# Shaping an antibody against molybdopterin converting factor subunit 1

The target is molybdopterin converting factor subunit 1 from Marinomonas, possibly a single domain of the protein. The site spans a strand, a neighbouring helix and the loops and turns around them.

Target sequence: MHKLDVVFFASLRESLGKEKVTIELDKVTSIEEIKQAVASLLDNPDPLFEEGIQASIDYNFARDSSKVDPESVKEVAFFPPVTGG

The binder is an antibody Fv, made of heavy and light variable domains.

Starting design: VH: EVQLQQSGAELVKPGASVKLSCTSSGFTGEESVYQWVKQRPEEGLEWIGRIDVNNLVVKYDPKFQGKATITVDTSSNTAYLQLNSLTSEDTALYYCTRNYVIDGKLFLYWGQGTLVTVSA VL: DIQMTQSPASLSASVGETVTITCRASGNIHRFLSWFQQKQGKSPQLLVYSASKLADGVPSRFSGSGSGTQYSLKINSLQPEDFGTYYCQHSVKTPYTFGGGTKLEIK

The two are predicted to dock like this:
Amino acid sequence: MHKLDVVFFASLRESLGKEKVTIELDKVTSIEEIKQAVASLLDNPDPLFEEGIQASIDYNFARDSSKVDPESVKEVAFFPPVTGG
Amino acid sequence: EVQLQQSGAELVKPGASVKLSCTSSGFTGEESVYQWVKQRPEEGLEWIGRIDVNNLVVKYDPKFQGKATITVDTSSNTAYLQLNSLTSEDTALYYCTRNYVIDGKLFLYWGQGTLVTVSA
Amino acid sequence: DIQMTQSPASLSASVGETVTITCRASGNIHRFLSWFQQKQGKSPQLLVYSASKLADGVPSRFSGSGSGTQYSLKINSLQPEDFGTYYCQHSVKTPYTFGGGTKLEIK
């Protein structure tokens, strides 16, 4: 059983009221599946699903379809969109 | 095997308080949330509130602010619901639930319910 | 707060029939919708979460669908054990309100 940290940054962390959720994964799972799963542990998951929320896998930008291999990945992060300036 | 065992039925007088318990066994997840739900006789379900077992943050339906207090003792895997200033409107069956997530799947369990009867 | 309108309030059907129960939310709930079954005298049990995902051990004759504000629970080929009351509940933000319930009775 592998543990994955799901971390929330910047204003998303503030809106969710939580900095991190640790989940257990034994199989390759998409970012979208991880997002949906962690949302069930939040009291107000709505900000996580706002347009433009971005994700990363071990500090590399990822899309909702990107796969997370629990054997090699330690962290997934979600954060608000980077504005142009 | 995951189970939630709730405390026994309560017969109480108006104006009194009661504290209900919900003890979990068989849980292995790290992140979890307890919830409490009210069901008056022959009526539907009403959500009372939730407590996050990790950071102890509690959220209530505004209708239960001041009526209900939700707490947890993580060392005994027990959640509590305290109801204050009881009236006949509080006569109901009270359920606890607990959830956790493994492999992107939600597991959500219900206790058997505790009947609270407020009798003049 | 988000209100859930569930319909129909009651429904009569025969074993083997297919039925559909609906829930409408007063605001977007982003598929954070669960369905519960409550048999007479028993605790509710989770059937569906995230609008369409079946809980562990739930028969495949149950299916959930929907997005935005409109959601449905479909029960194919009703069995005797399927009669009872069904509730939807959103969990997009607190309070997590329930629908009013649908009582499914044997015809």
């Amino acid at each position: 059983m592998h543990k994955l940290d799901v971390v929330f940054f910047a204003s998303l962390r503030e809106s969710l009221g939580k900095e991190k959720v640790t989940i257990e994964l034994d199989k390759v799972t998409s970012i979208e599946e991880i997002k949906q799963a962690v949302a069930s542990l939040l009291d107000n998951p709505d900000p996580l699903f706002e347009e433009g929320i971005q994700a990363s896998i071990d500090y590399n930008f990822a899309r909702d379809s990107s796969k997370v291999d629990p054997e090699s990945v330690k962290e997934v992060a979600f954060f608000p969109p980077v504005t142009g300036g | 095997e995951v189970q939630l065992q709730q405390s026994g039925a309560e017969l109480v007088k108006p104006g009194a308080s009661v504290k209900l318990s919900c003890t979990s066994s068989g849980f292995t997840g790290e992140e979890s949330v307890y919830q409490w739900v009210k069901q008056r006789p022959e009526e539907g379900l009403e959500w009372i509130g939730r407590i996050d077992v990790n950071n102890l943050v509690v959220k209530y339906d505004p209708k239960f602010q001041g009526k209900a207090t939700i707490t947890v003792d993580t060392s005994s895997n027990t959640a509590y619901l305290q109801l204050n200033s009881l009236t006949s409107e509080d006569t109901a069956l009270y359920y606890c639930t607990r959830n956790y997530v493994i492999d992107g799947k939600l597991f959500l369990y219900w206790g058997q319910g505790t009947l609270v009867t407020v009798s003049a | 707060d988000i209100q859930m309108t569930q319909s129909p309030a009651s429904l009569s059907a025969s074993v083997g029939e297919t039925v559909t129960i609906t829930c409408r939310a007063s605001g977007n709930i982003h598929r954070f919708l669960s369905w519960f079954q409550q048999k007479q005298g028993k605790s509710p049990q989770l059937l569906v979460y995230s609008a369409s995902k079946l809980a562990d051990g739930v028969p495949s004759r149950f299916s959930g669908s929907g997005s935005g504000t409109q959601y449905s629970l479909k029960i194919n080929s009703l069995q005797p054990e399927d009669f009872g009351t069904y509730y939807c509940q959103h969990s997009v933000k607190t309070p997590y309100t329930f629908g009013g319930g649908t009582k499914l009775e044997i015809k």

Residues are numbered sequentially along each chain, and binder residues are marked heavy or light. Every structure and binding outcome here is predicted, not measured. Each mutant is compared with the working design, the best one so far, and only improvements are carried forward.

## 1. Heavy D103Y

Heavy D103Y is predicted to loosen the binder's hold. The aspartate, in CDR-H3, pairs backbone to backbone with target E24, hydrogen-bonds to the backbone of target D26, and lies against target D26 and K27. Tyrosine removes a negative charge near target D26, but the complex can no longer be placed reliably. The ring may be too bulky for this close pairing.

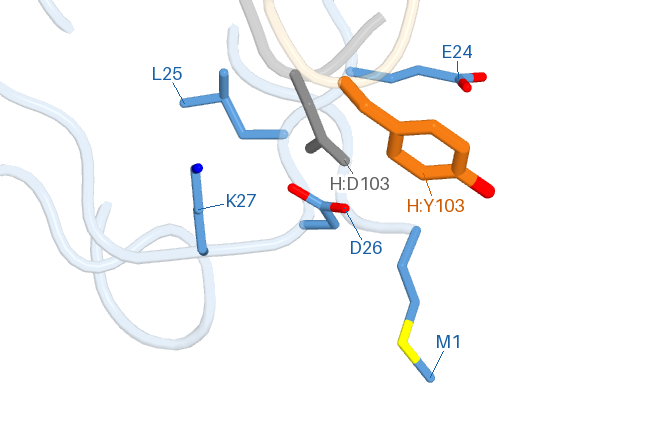
Heavy D103Y beside target E24, D26 and K27, with the old side chain gray, the new one orange and target residues blue. These views use one predicted model apiece and draw its polar contacts as dashes; the description keeps to bonds found in a majority of the models.

## 2. Light Y96I

In terms of predicted binding, light Y96I is a step backward. The CDR-L3 tyrosine rests on target D43 and hydrogen-bonds to the backbone of target L42 and D43. Isoleucine gives no dependable model of the complex, plausibly because it lacks both the reach and the hydroxyl.

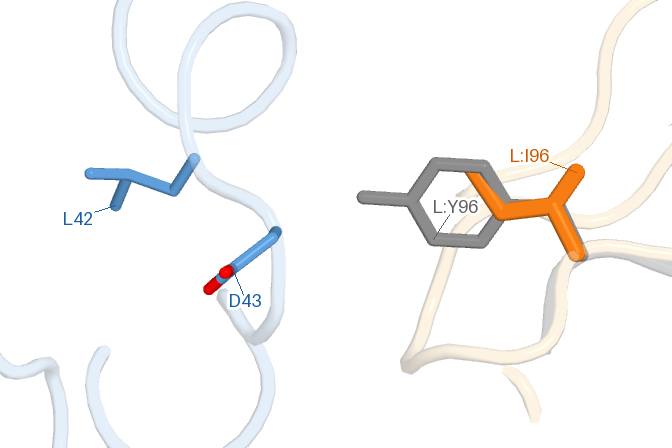
Light Y96I with target L42 and D43.

## 3. Light H30K

In the computational screen, light H30K is predicted to strengthen binding. The CDR-L1 histidine hydrogen-bonds to target D46, whereas lysine lies against that aspartate and forms a salt bridge. Heavy E30 also gains contact with target T22. A flexible polar chain may fit here better than a ring, so charge need not be the cause. Light K30 joins the working design.

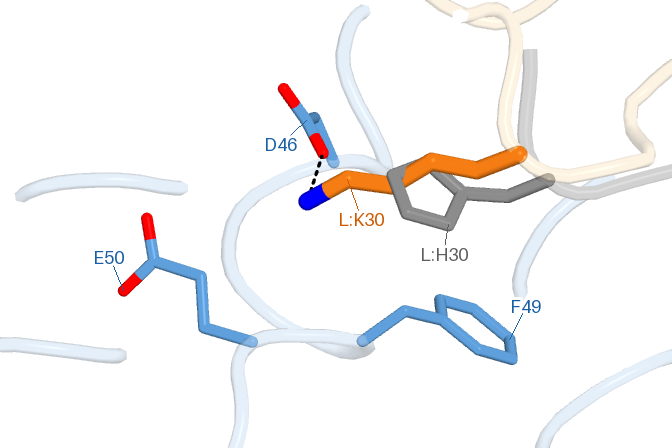
Light H30K with target D46, F49 and E50.

## 4. Heavy E31T

Heavy E31T leaves the predicted hold about as it was. At this CDR-H1 position, threonine gives up glutamate's salt bridge with target K18 and its packing against target T22. It keeps the hydrogen bond to the T22 backbone and the contacts with target V21 and L41. New hydrogen bonds from heavy T28 and V101 to target E24 may offset the losses. Glutamate stays.

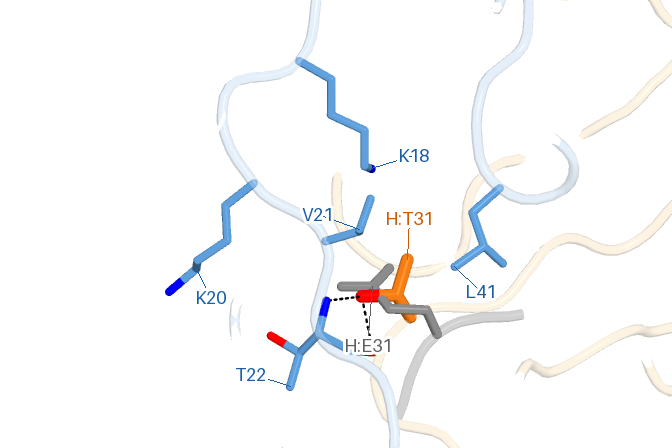
Heavy E31T with target K18, V21, T22 and L41.

## 5. Heavy N99L

For predicted binding, heavy N99L is an improvement over the working design. The CDR-H3 asparagine hydrogen-bonds to the backbone of target S40, while leucine only grazes target S40 and L41, so the direct contacts do not explain the gain. The loop may settle differently: among other shifts, heavy D103 meets target M1, and heavy K105 no longer sits near the like charge of target K27. The replacement is kept.

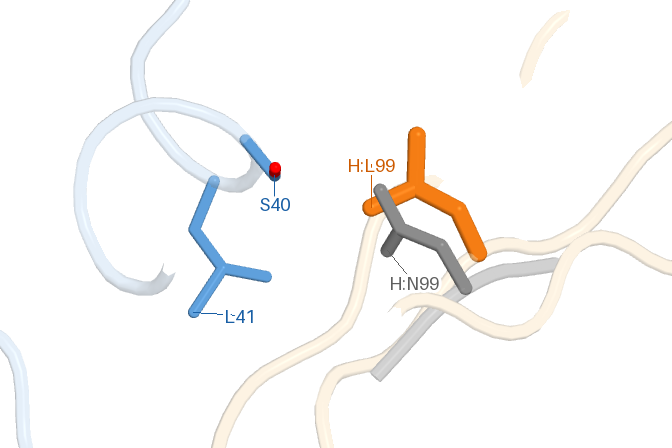
Heavy N99L with target S40 and L41.

## 6. Heavy R50N

The screen predicts that heavy R50N greatly weakens binding. The CDR-H2 arginine hydrogen-bonds to the backbone of target L41 and L42 and leans on target D43. The end of a helix typically exposes carbonyl oxygens, which suit a long, positive hydrogen-bond donor. Asparagine is probably too short to reach them, and its bound position is uncertain.

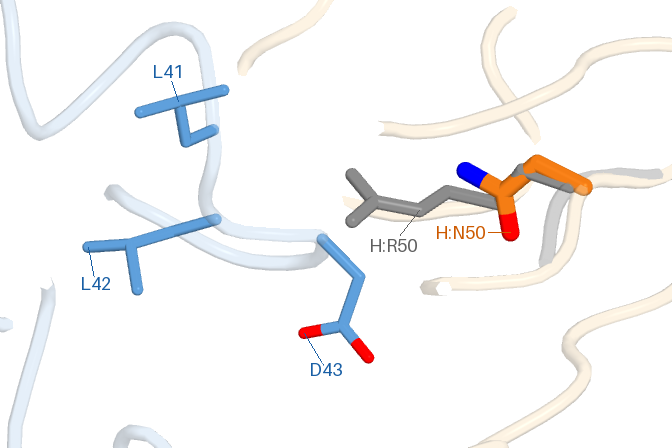
Heavy R50N, laid onto the earlier design's pose, with target L41, L42 and D43.

## 7. Heavy L106F

Heavy L106F leaves the modelled hold looser. Both leucine and phenylalanine at this CDR-H3 position sit against target S40, so the contacts offer no clear cause. The larger, stiffer ring may be awkward against the helix.

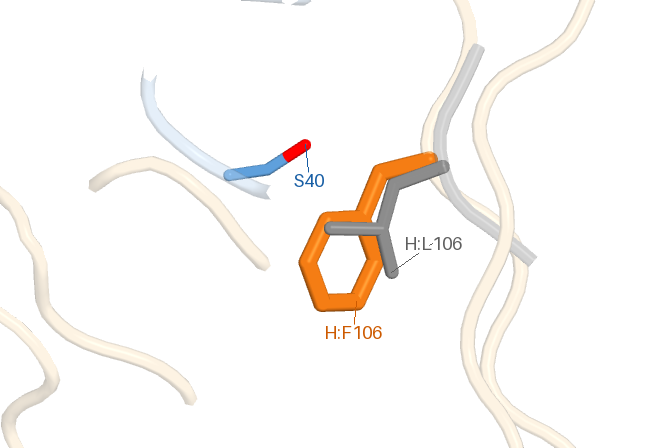
Heavy L106F with target S40.

## 8. Heavy S32N

In computed binding, heavy S32N is a large step backward. The CDR-H1 serine only brushes target L41, as does asparagine, leaving the loss unexplained by contacts. One possibility is that the loop needs a small residue to keep its shape.

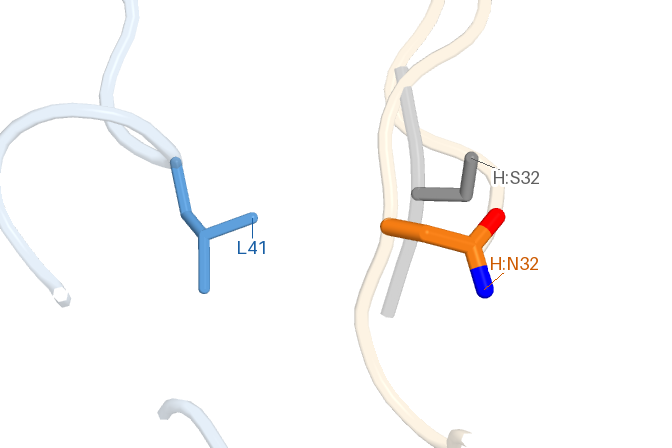
Heavy S32N with target L41.

## 9. Heavy R50Y

Heavy R50Y is predicted to weaken binding sharply. No trustworthy bound arrangement emerges once arginine's bonds to the backbone of target L41 and L42 are removed. Since both a small amide and a large aromatic fare badly, the position probably depends on arginine's combination of reach, charge and multiple donors.

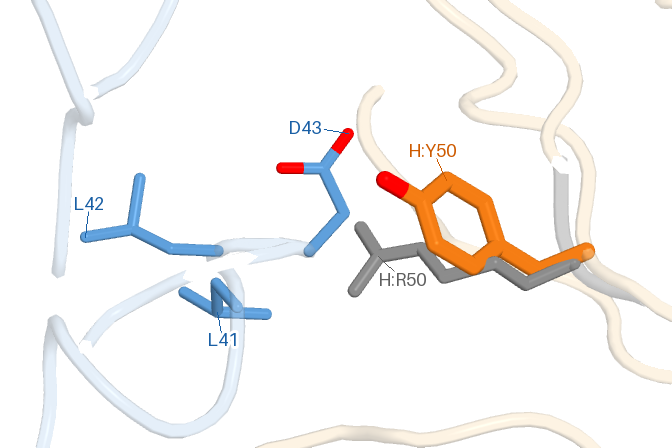
Heavy R50Y, laid onto the earlier design's pose, with target L41, L42 and D43.

## 10. Heavy L106Q

Heavy L106Q leaves the expected hold essentially unchanged. Glutamine meets target S40 as leucine does, and heavy E30 gains a backbone hydrogen bond to target E24. A polar chain of similar size is tolerated, suggesting that fit matters more than hydrophobicity. Leucine stays.

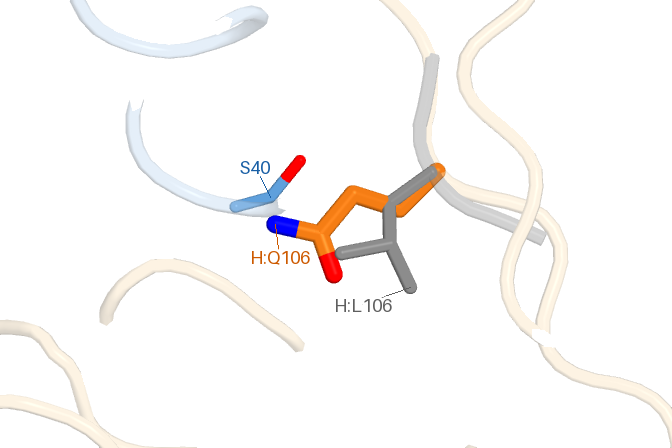
Heavy L106Q with target S40.

## 11. Heavy L106V

In terms of predicted binding, heavy L106V is a setback. Where leucine rests on target S40, the shorter valine only skims target A37 and S40. Heavy K105 again approaches the like-charged target K27, and heavy D103 loses target M1. The position seems to need leucine's reach without phenylalanine's bulk.

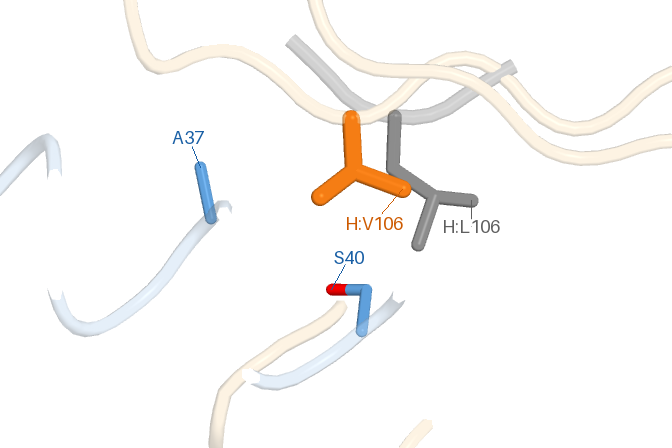
Heavy L106V with target A37 and S40.

## 12. Heavy E31D

The screen predicts weaker binding for heavy E31D. Aspartate keeps the salt bridge with target K18, the contact with target V21 and the bond to the target T22 backbone, but no longer packs against target T22 or L41. Heavy D103 also loses target M1. Threonine keeps L41 without the salt bridge and holds level, so that nonpolar contact may matter more than charge.

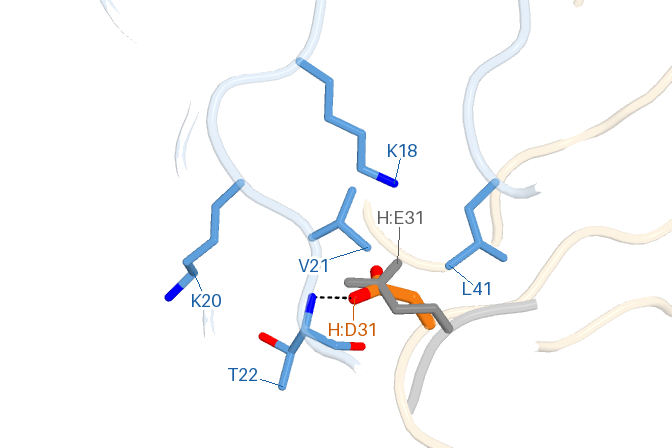
Heavy E31D with target K18, V21, T22 and L41.

## 13. Heavy G104L

Heavy G104L tightens the predicted hold. Lacking a side chain, the CDR-H3 glycine scarcely reaches target E24, L25 and A37. Leucine nestles against target L25, T29, I34 and A37, probably burying a largely hydrophobic patch between strand and helix. Although light Y96 loses its bond to the backbone of target L42, this mutant becomes the working design.

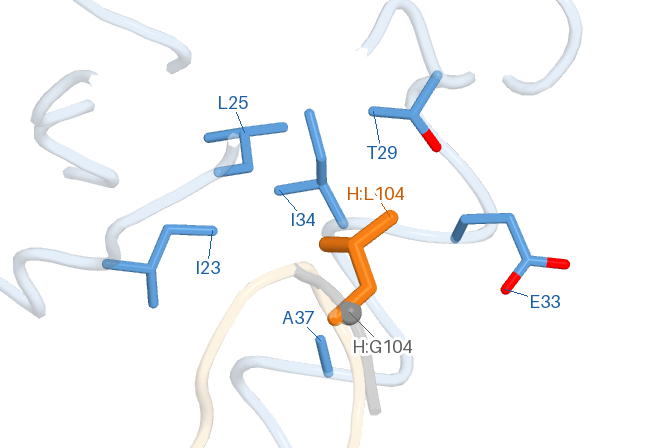
Heavy G104L with target L25, T29, I34 and A37.

## 14. Light K93H

For predicted binding, light K93H is neither a gain nor a loss. The CDR-L3 lysine makes only glancing contact with target D43 and N44. Histidine settles against N44, and light T94 gains contact with target D43, but packing on these polar residues apparently adds little. Lysine stays.

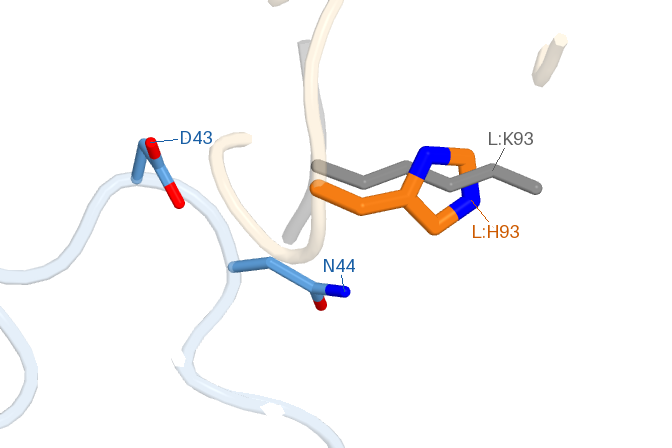
Light K93H with target D43 and N44.

## 15. Heavy Y100F

Heavy Y100F is predicted to leave binding about the same. Either ring at this CDR-H3 position just brushes target L41, so the hydroxyl appears dispensable. Light Y96 regains its bond to the target L42 backbone without evident benefit, and the replacement is not kept.

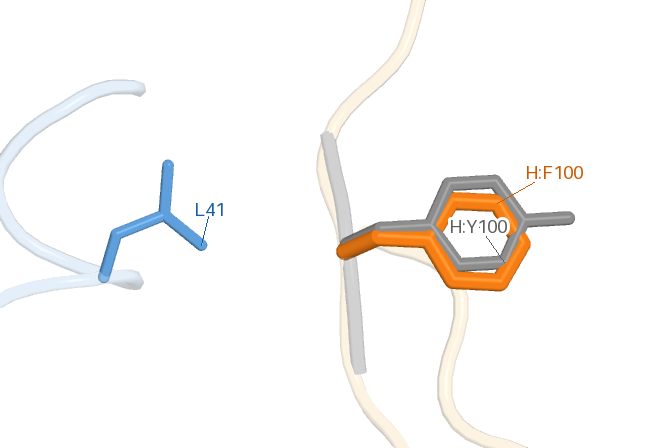
Heavy Y100F with target L41.

## 16. Light K30N

Light K30N leaves the computed hold much as it was. Asparagine trades lysine's salt bridge with target D46 for a hydrogen bond, so a positive charge seems optional. The original histidine also hydrogen-bonds there, and these contacts alone do not explain why it does less well. Lysine stays.

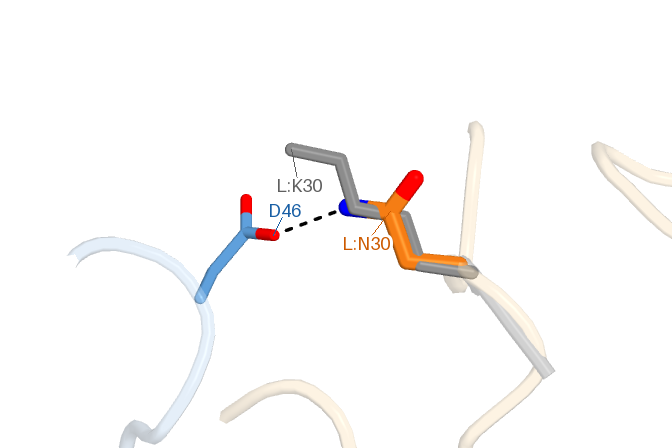
Light K30N with target D46.

## 17. Light K53L

In modelled binding, light K53L neither gains nor loses ground. The CDR-L2 lysine forms a salt bridge with target E33 and a hydrogen bond to target Q36, while leucine makes no lasting contact. Such polar pairs may do little more than repay the cost of shedding water, or contacts gained by heavy E30, light T94 and light Y96 may compensate. Lysine is retained.

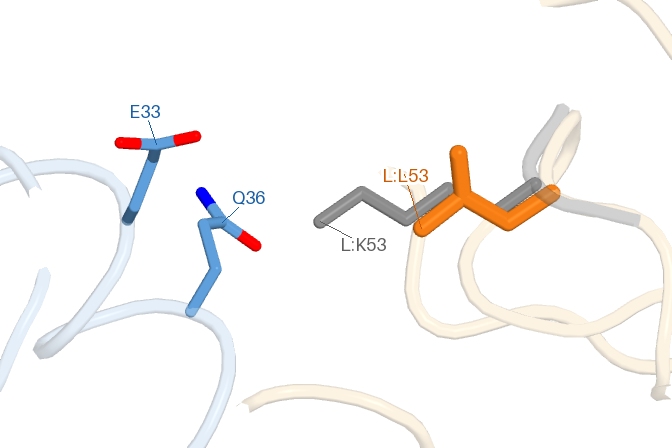
Light K53L with target E33 and Q36.

## What this target wants from a binder

The best design combines light H30K + heavy N99L + heavy G104L. It is predicted to bind far better than the starting design, and its interface is modelled with confidence.

Final design: VH: EVQLQQSGAELVKPGASVKLSCTSSGFTGEESVYQWVKQRPEEGLEWIGRIDVNNLVVKYDPKFQGKATITVDTSSNTAYLQLNSLTSEDTALYYCTRLYVIDLKLFLYWGQGTLVTVSA VL: DIQMTQSPASLSASVGETVTITCRASGNIKRFLSWFQQKQGKSPQLLVYSASKLADGVPSRFSGSGSGTQYSLKINSLQPEDFGTYYCQHSVKTPYTFGGGTKLEIK

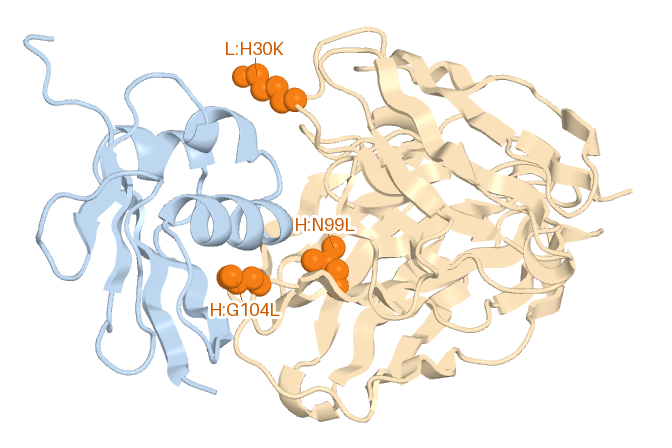
The final complex, with the target pale blue, the binder pale orange and side chains that differ from the start as orange spheres.

The predictions favor keeping three residues that bond to the target's backbone: heavy R50 and light Y96 around target L41 to D43, and heavy D103 along target E24 to D26. They favor leucine at heavy 104, covering the patch around target L25, I34 and A37, and leucine over asparagine at heavy 99. Light 30 does best with lysine or asparagine facing target D46, heavy 31 with glutamate or threonine reaching target L41, and heavy 106 with leucine or glutamine against target S40.

Light F32 lies against target A39, P45 and F49, and heavy E30 and D52 form salt bridges with target K3 and K18 respectively, though no mutant tests their importance. Light 53, light 93 and heavy 100 each tolerate the one replacement tried.

The predictions argue most strongly against replacing heavy R50 or enlarging heavy S32 to asparagine. They also disfavor tyrosine at heavy 103, isoleucine at light 96, aspartate at heavy 31, and phenylalanine or valine at heavy 106.